# Designing a nanobody against an Agrobacterium RelE/ParE toxin

The target was a RelE/ParE family toxin from a type II toxin-antitoxin system of Agrobacterium. The site centred on a loop with accessible backbone, bordered by nonpolar side chains and several arginines.

Target sequence: MKLRKPFWTTAAREDLFDDHIYIAVENPAAADRFVFDLEAKVRAFAERGLTGVRRDELGRGLRSFTYQKRIVVFQATEEELIVLRILHGHQDLSAIDFKQEEN

Starting nanobody: QVQLVESGGGMVQPGGSLRLSCAASGFTISKYEMSWVRRAPGKGPEWVSDISDDDDITYYADSVKGRFTISRDNAKNTLYLQMNSLKPEDTALYYCVKIDYRGGNEIESWGQGTQVTVSS

Computed backbone of the complex, before any changes:
């Protein structure tokens, strides 16, 4: 039984794709597993109704959780968990645009 | 020491009400995300309700929306689940769960559970 369902913005899908390419250079099987496991984690987070860590310093109403040295930045509505970006833990967060895309 | 002690369970007729309590010690309940999770006989855990750590944003499973209300009393360091219009399918062992996001993944601390039995 699920409380919310995930929605992936274009920027988040691009981040996920970039992560896959980066890992796949050295290990294609590890890249596939990372993507599968991260997608499963996001789905579980949405379906359990988890709210994560408040990140108002990155933008009003933004929240996050961490998975394998990545920061998943999201916004939640009553019906959806909207994944905005997937960032590396040491990335300069002040330079990133978290504006939600239409679609 | 982190401790979560649920209470307030019992036997009730369909349509009845119960209020579950979860007394927290070893941490400040308002600083952590909290959940109620139930386990019916022979079934895996079902996430019933969730309350955020700072804005009191709440979530409910569809099966309990409109009937159950999660809340907390920070002065008593206690989490509550008000259960109204109870149905036989609400029969389960109910757990209070603290969720801690330190160290990269969520870390869950579970109470011992309190039994709710709804029988006609």
């Amino acid at each position: 039984m699920k409380l919310r369902k995930p929605f992936w913005t274009t920027a988040a899908r691009e981040d996920l794709f970039d992560d896959h390419i980066y890992i796949a250079v050295e290990n294609p099987a590890a890249a596939d597993r990372f993507v599968f496991d991260l997608e499963a984690k996001v789905r579980a987070f949405a379906e359990r109704g988890l709210t994560g860590v408040r990140r108002d310093e990155l933008g009003r109403g933004l929240r996050s959780f961490t998975y394998q040295k990545r920061i998943v930045v999201f916004q939640a509505t009553e019906e959806e968990l909207i994944v905005l970006r997937i960032l590396h833990g040491h990335q300069d967060l002040s330079a990133i645009d978290f504006k939600q895309e239409e679609n | 020491q982190v401790q979560l002690v649920e209470s307030g369970g019992g036997m009730v007729q369909p349509g009845g009400s119960l209020r579950l309590s979860c007394a927290a010690s070893g941490f400040t309940i308002s600083k952590y995300e909290m959940s109620w999770v139930r386990r019916a006989p022979g079934k895996g855990p079902e996430w019933v309700s969730d309350i955020s750590d700072d804005d009191d944003i709440t979530y409910y499973a569809d099966s309990v929306k409109g009937r159950f209300t999660i809340s907390r009393d920070n002065a008593k360091n206690t989490l509550y689940l008000q259960m109204n219009s109870l149905k036989p399918e609400d029969t389960a062992l109910y757990y209070c769960v603290k969720i801690d996001y330190r160290g990269g993944n969520e870390i869950e601390s579970w109470g011992q559970g309190t039994q709710v039995t709804v029988s006609s």

None of these binders was made or assayed, so all structures and effects on binding are predictions. Numbering runs sequentially along each chain and follows no antibody scheme. Each variant was built from, and compared with, the best design so far, called the reference.

## The central loop and its charged borders

The first variant combined E33L, S52L and Y101M, and the modelled interface deteriorated sharply. In the reference, binder E33 in CDR1 had hydrogen-bonded to target T51 and G52, while S52 in CDR2 lay against target T51. Y101 in CDR3 had covered target F45, G52 and V53 and bonded to the G52 backbone. The variant could not be placed reliably, perhaps because its nonpolar side chains could not supply those bonds.

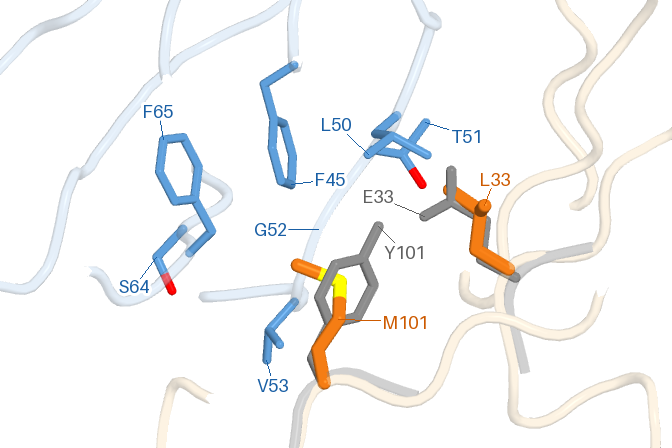
Y101M and E33L overlaid on the reference pose near target F45 and L50 to V53, with old side chains gray, new ones orange and target residues blue. Each close-up shows one of several predicted models, with close polar atoms joined by dashes; a bond that most other predictions lack is treated as absent in the text.

D53N alone, in CDR2, caused a large deterioration. Binder D53 had formed a salt bridge with target R63, and with asparagine there no dependable pose emerged. Because the amide keeps roughly the shape of aspartate, the missing charge was the likely cause.

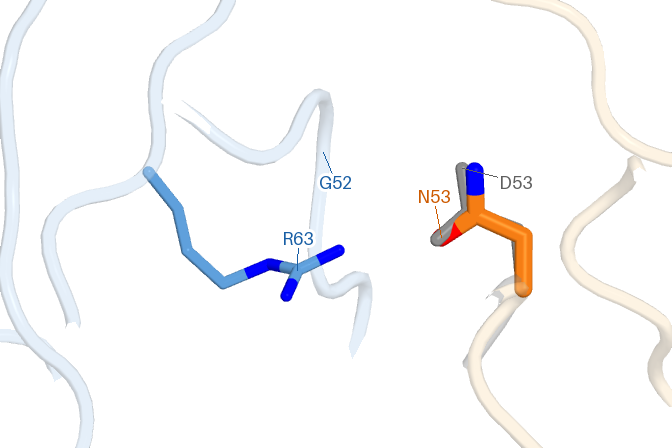
D53N overlaid on the reference pose beside target G52 and R63.

With E33T, D53W and D54E, the modelled interface deteriorated. The substitutions affected the bonds to the central loop, the binder D53 salt bridge, and the pairing of binder D54 with target R54 and R63. The pose was uncertain, so contacts could not explain why the loss was milder than with D53N alone.

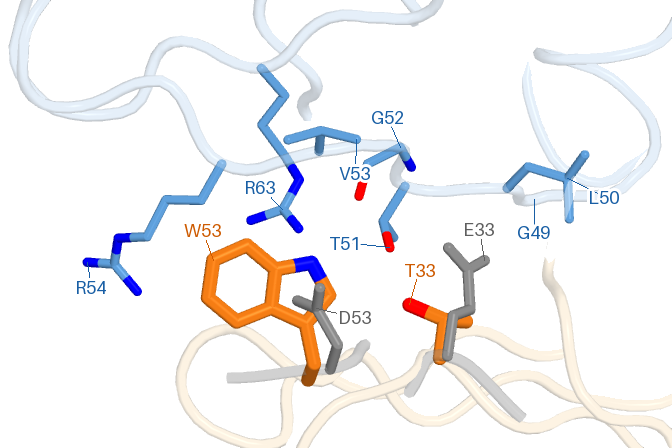
D53W and E33T on the reference pose, with target G49 to R54 and R63.

The CDR3 substitutions N105T, E106L and I107G made the modelled interface much worse. Binder E106 had formed salt bridges with target K41 and R48, whereas binder N105 only grazed the toxin and I107 made no lasting contact. No clear pose remained. Lost charge pairing or a loop loosened by glycine could have contributed.

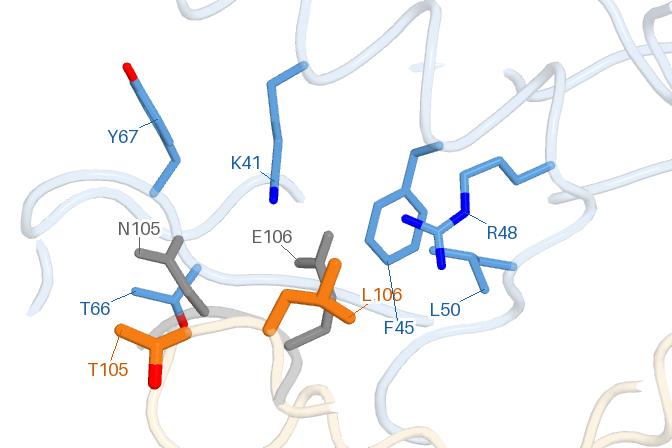
E106L and N105T on the reference pose, near target K41, F45, R48 and T66.

Y101F on its own brought a steep deterioration. Phenylalanine retained the ring that had rested on target F45, G52 and V53, but lacked the hydroxyl that bonded to the G52 backbone. The binder no longer had a reliable position, suggesting that aromatic packing alone was insufficient here.

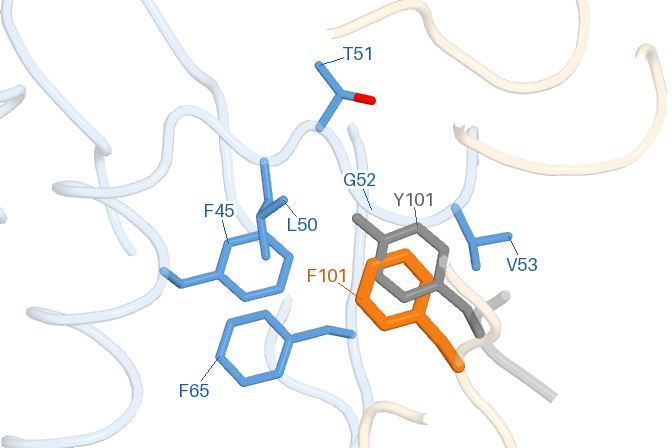
Y101F among target F45, G52, V53 and F65.

After E108R, the modelled interface deteriorated greatly. Binder E108 had made a salt bridge with target R48. The variant's pose was unresolved, but reversing the charge probably turned an attraction into a repulsion.

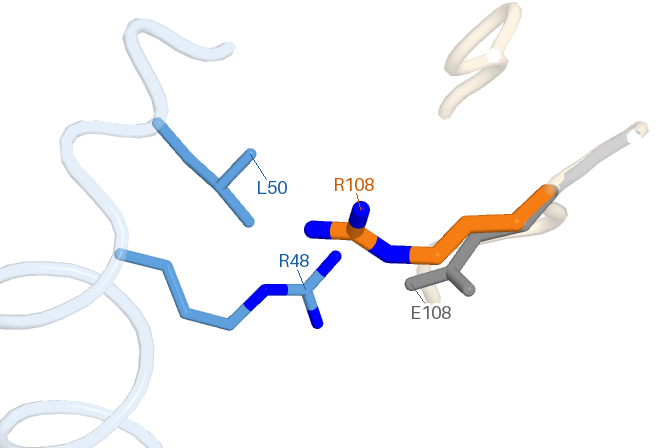
E108R overlaid on the reference pose next to target R48 and L50.

Combining E33F, D54E and E108Q also produced a large deterioration. The binder exchanged its hydrogen-bonding group at target T51 and G52 for a bulky ring, lengthened the acid facing target R54 and R63, and neutralized the partner of target R48. Without a trustworthy pose, these effects could not be separated.

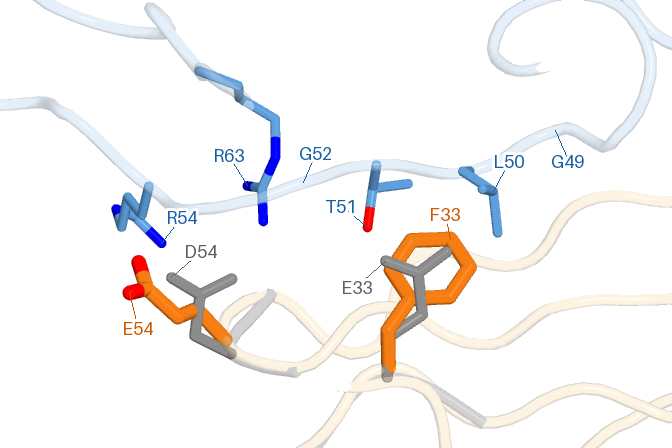
E33F and D54E on the reference pose, with target T51, G52, R54 and R63.

Under D53Q, the modelled interface deteriorated severely. Glutamine can form hydrogen bonds but cannot replace a salt bridge to target R63, and the binder's placement became uncertain. Together with D53N, this pointed to a need for negative charge. The starting design remained the reference.

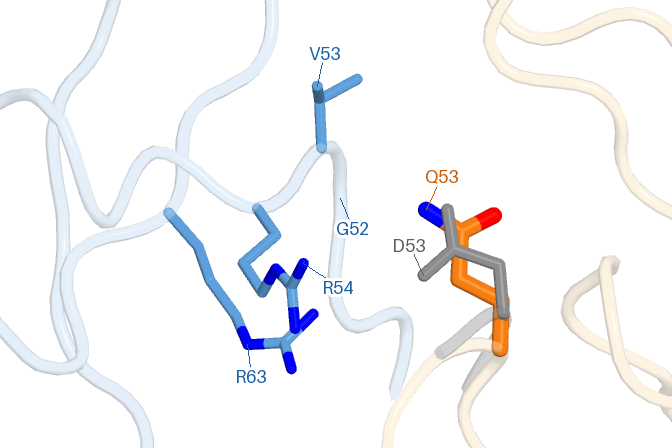
D53Q beside target G52, V53, R54 and R63.

## The CDR2 flank and the patch around target F45

D56S, Y59I and E106I together improved the modelled interface greatly. Binder I106 gave up the glutamate's salt bridges to target K41 and R48 and settled against target F45, a natural partner for a hydrocarbon side chain. Binder I59 kept the tyrosine's packing on target G49 and T51 but lost its hydrogen bond and packing with target R4. Binder S56 brushed target R63, where the aspartate had made no steady contact.

Nearby, binder D53 gained a hydrogen bond to the backbone of target R54, while binder D54 came close to the like-charged target D56. New nonpolar contact may have outweighed the lost polar ones, although no substitution was isolated. All three were carried into the new reference.

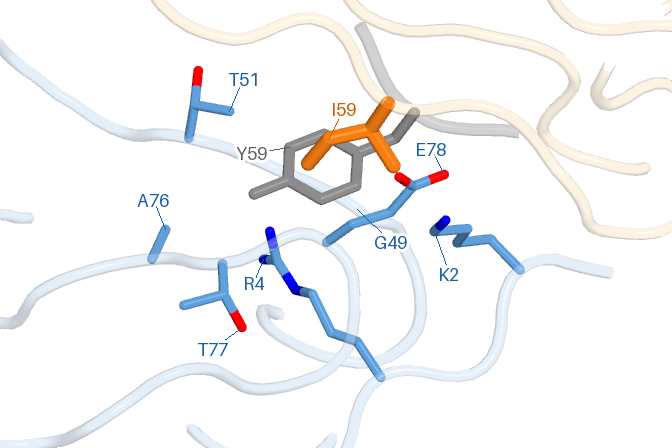
Y59I with target R4, G49, T51 and their neighbours.

With I59E, the modelled interface deteriorated. The glutamate reached target R4 and formed a salt bridge, but it left target G49 and T51, and binder I99 lost contact with target L50. The added charge pair apparently did not repay the loss of packing on the central loop.

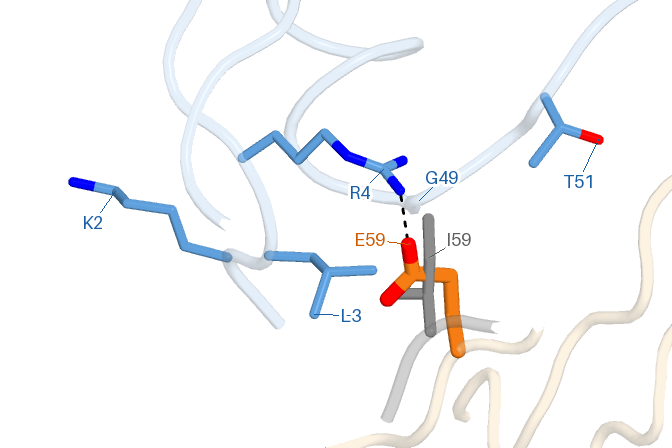
I59E near target R4, G49 and T51.

A large deterioration followed Y101R. The tyrosine had lain against target F45, G52, V53 and F65 while bonding to the G52 backbone, and the arginine variant had no convincing pose. Arginine can donate hydrogen bonds, but a flexible, charged chain probably suited this largely nonpolar patch poorly.

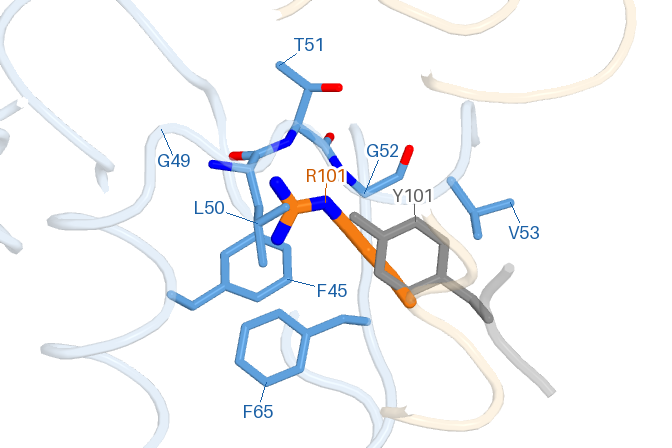
Y101R on the reference pose, among target F45, G52, V53 and F65.

I57L improved the modelled interface. Leucine kept the isoleucine's contacts with target T51 and A76 and also reached target T77, while binder I59 gained contact with target L3. These isomers differ in where they branch, so the benefit probably came from shape. The variant became the reference.

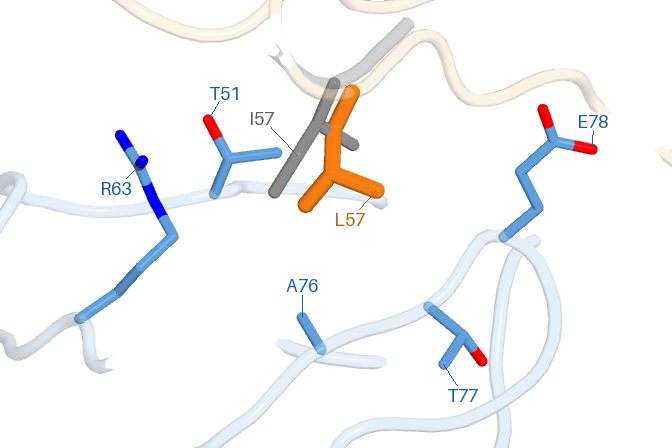
I57L beside target T51, A76 and T77.

## CDR3 and the edge around target T66

The modelled interface improved with T58I, R102E and G104D. Binder G104 had only skimmed target T66. The aspartate hydrogen-bonded to that threonine and to the backbone of target Y67 and Q68, leaned on Y67, and bonded through its own backbone to target K41. The backbone of binder G103 also bonded to target T66, although binder E33 and D53 lost their bonds to the backbone of target G52 and R54, respectively.

Binder position 58 still only grazed target E78, and position 102 still had no steady partner. The contacts made G104D a plausible contributor, but R102E might also have helped by making the binder more negative near a basic site. All three substitutions were kept.

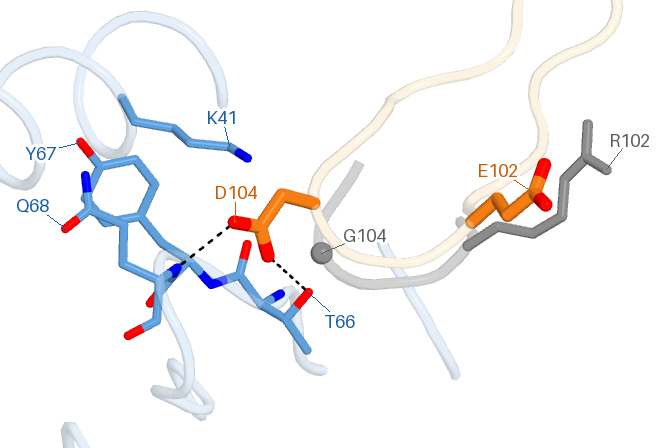
G104D and R102E with target K41, T66, Y67 and Q68.

D53N, Y101F and G103Y made the modelled interface deteriorate heavily. No reliable pose survived the removal of the charge facing target R63 and the hydroxyl facing target G52, each already damaging alone. The effect of replacing binder G103, whose backbone had bonded to target T66, could therefore not be judged.

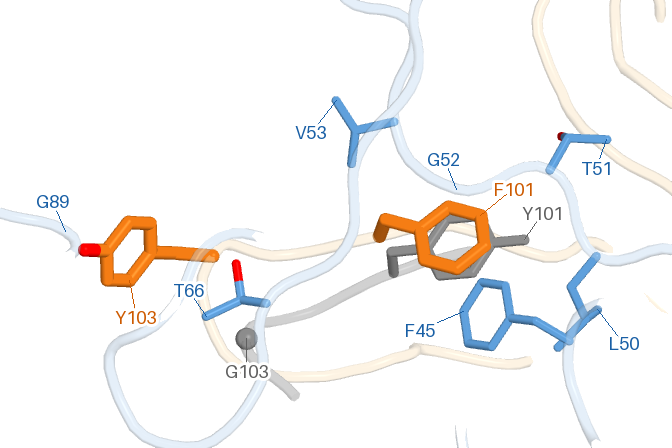
Y101F and G103Y near target F45, G52, V53 and T66.

## Across the CDR2 and CDR3 surfaces

With S56I, L57I and I99V, the modelled interface deteriorated. Binder position 56 lost its light touch on target R63, but I57 met target T51, R63 and A76, and V99 retained contact with target L50. Binder S35 even gained a hydrogen bond to target R48. These contacts did not readily explain the decline, though it agreed with the earlier preference for leucine at binder position 57.

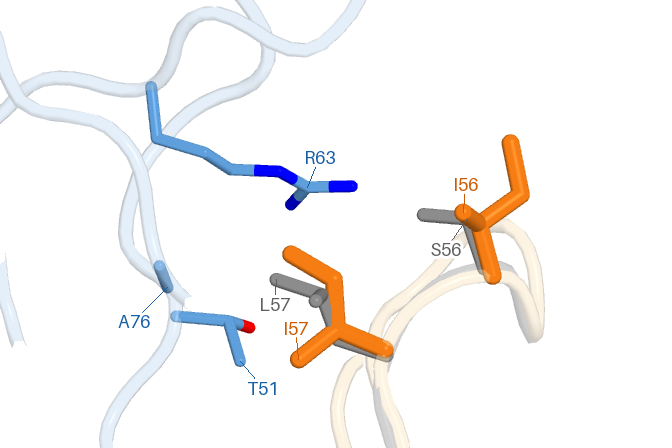
L57I and S56I beside target T51, R63 and A76.

G103A left the modelled interface essentially unchanged. The backbone bond to target T66 faded to a light touch, binder D104 lost its bonds to target K41 and T66, and binder L57 left target A76. New bonds from binder S35 to target R48 and from D104 to the backbone of target K69 may have compensated. The reference kept its glycine.

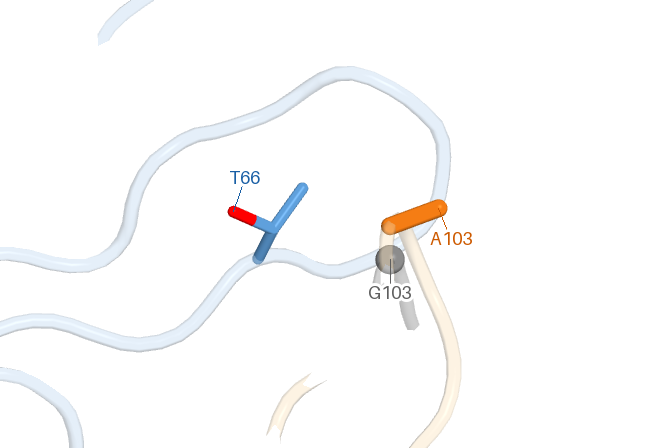
G103A next to target T66.

A steep deterioration came with L57I, I59Y and E102G. Binder position 57 traded target A76 for R63, and Y59 touched only target G49, where isoleucine had also reached L3 and R4. Binder position 102 remained without a steady contact, yet G103 and D104 lost their bonds to target T66, and D104 its bond to the target Y67 backbone. Glycine may have loosened CDR3 while CDR2 fitted less well.

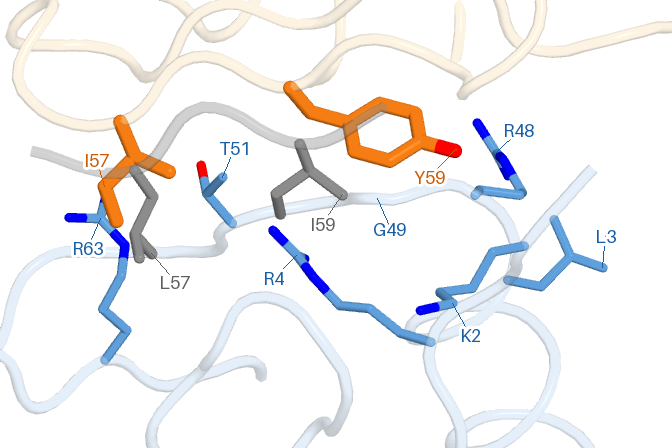
I59Y and L57I with target L3, R4, G49, T51 and R63.

S52Q, D53Y and D104H worsened the modelled interface greatly. Larger side chains replaced the serine against target T51, the acid paired with target R63, and the acid bonded along target T66 to Q68. Crowding and lost charge were both plausible causes, but the pose was too uncertain to tell.

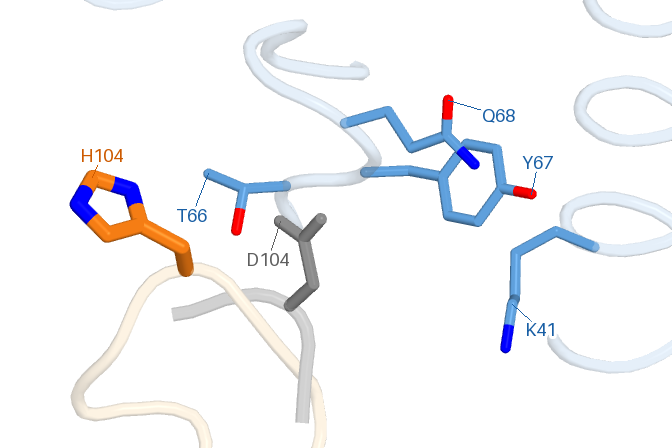
D104H near target K41, T66, Y67 and Q68.

With E33Y, D53N and E108D, the modelled interface deteriorated sharply. The substitutions put a ring where glutamate had bonded to target T51, neutralized a partner of target R63, and shortened the acid reaching target R48. No credible pose emerged, and D53N alone could have accounted for that.

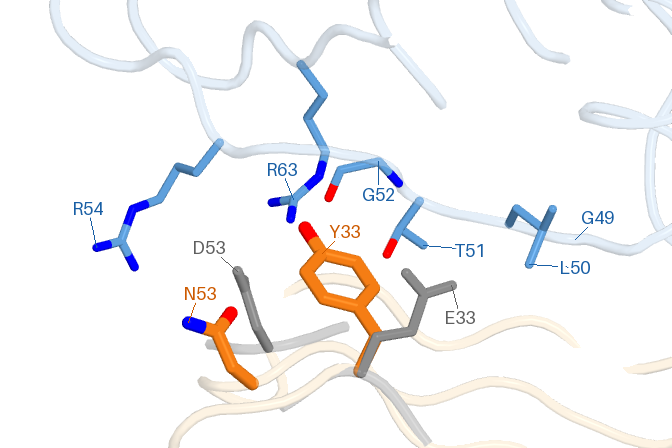
E33Y and D53N on the reference pose, with target T51, G52, R54 and R63.

## The whole interface

The best design was the reference established by T58I, R102E and G104D, which also carried D56S, I57L, Y59I and E106I. Its modelled interface was greatly improved over the start and was predicted with confidence.

Final nanobody: QVQLVESGGGMVQPGGSLRLSCAASGFTISKYEMSWVRRAPGKGPEWVSDISDDDSLIIYADSVKGRFTISRDNAKNTLYLQMNSLKPEDTALYYCVKIDYEGDNIIESWGQGTQVTVSS

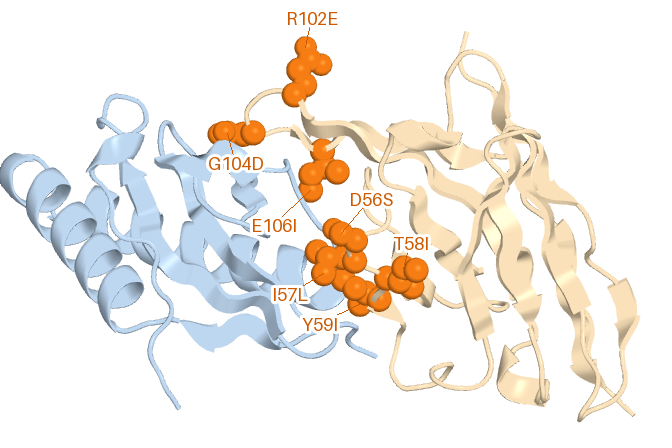
The final complex, with the target pale blue, the binder pale orange and side chains that differ from the start as orange spheres.

The predictions favored a binder that gripped the central loop and met the surrounding arginines with acids. Single substitutions gave the clearest support for tyrosine at binder position 101, with its hydroxyl on the target G52 backbone, aspartate at 53 opposite target R63, and glutamate at 108 opposite target R48. Binder E33, S52 and D54 also looked worth keeping, although they were only ever changed in combinations.

Around that core, the models preferred aliphatic side chains: leucine at binder position 57, isoleucine at 59 and, on less direct evidence, isoleucine at 106 against target F45. Aspartate at binder position 104 appeared to suit target T66 to Q68, with either glycine or alanine tolerated at 103. The predictions argued against neutralizing binder D53, making position 108 positive, replacing Y101 even with phenylalanine, or trading the packing at position 59 for a salt bridge.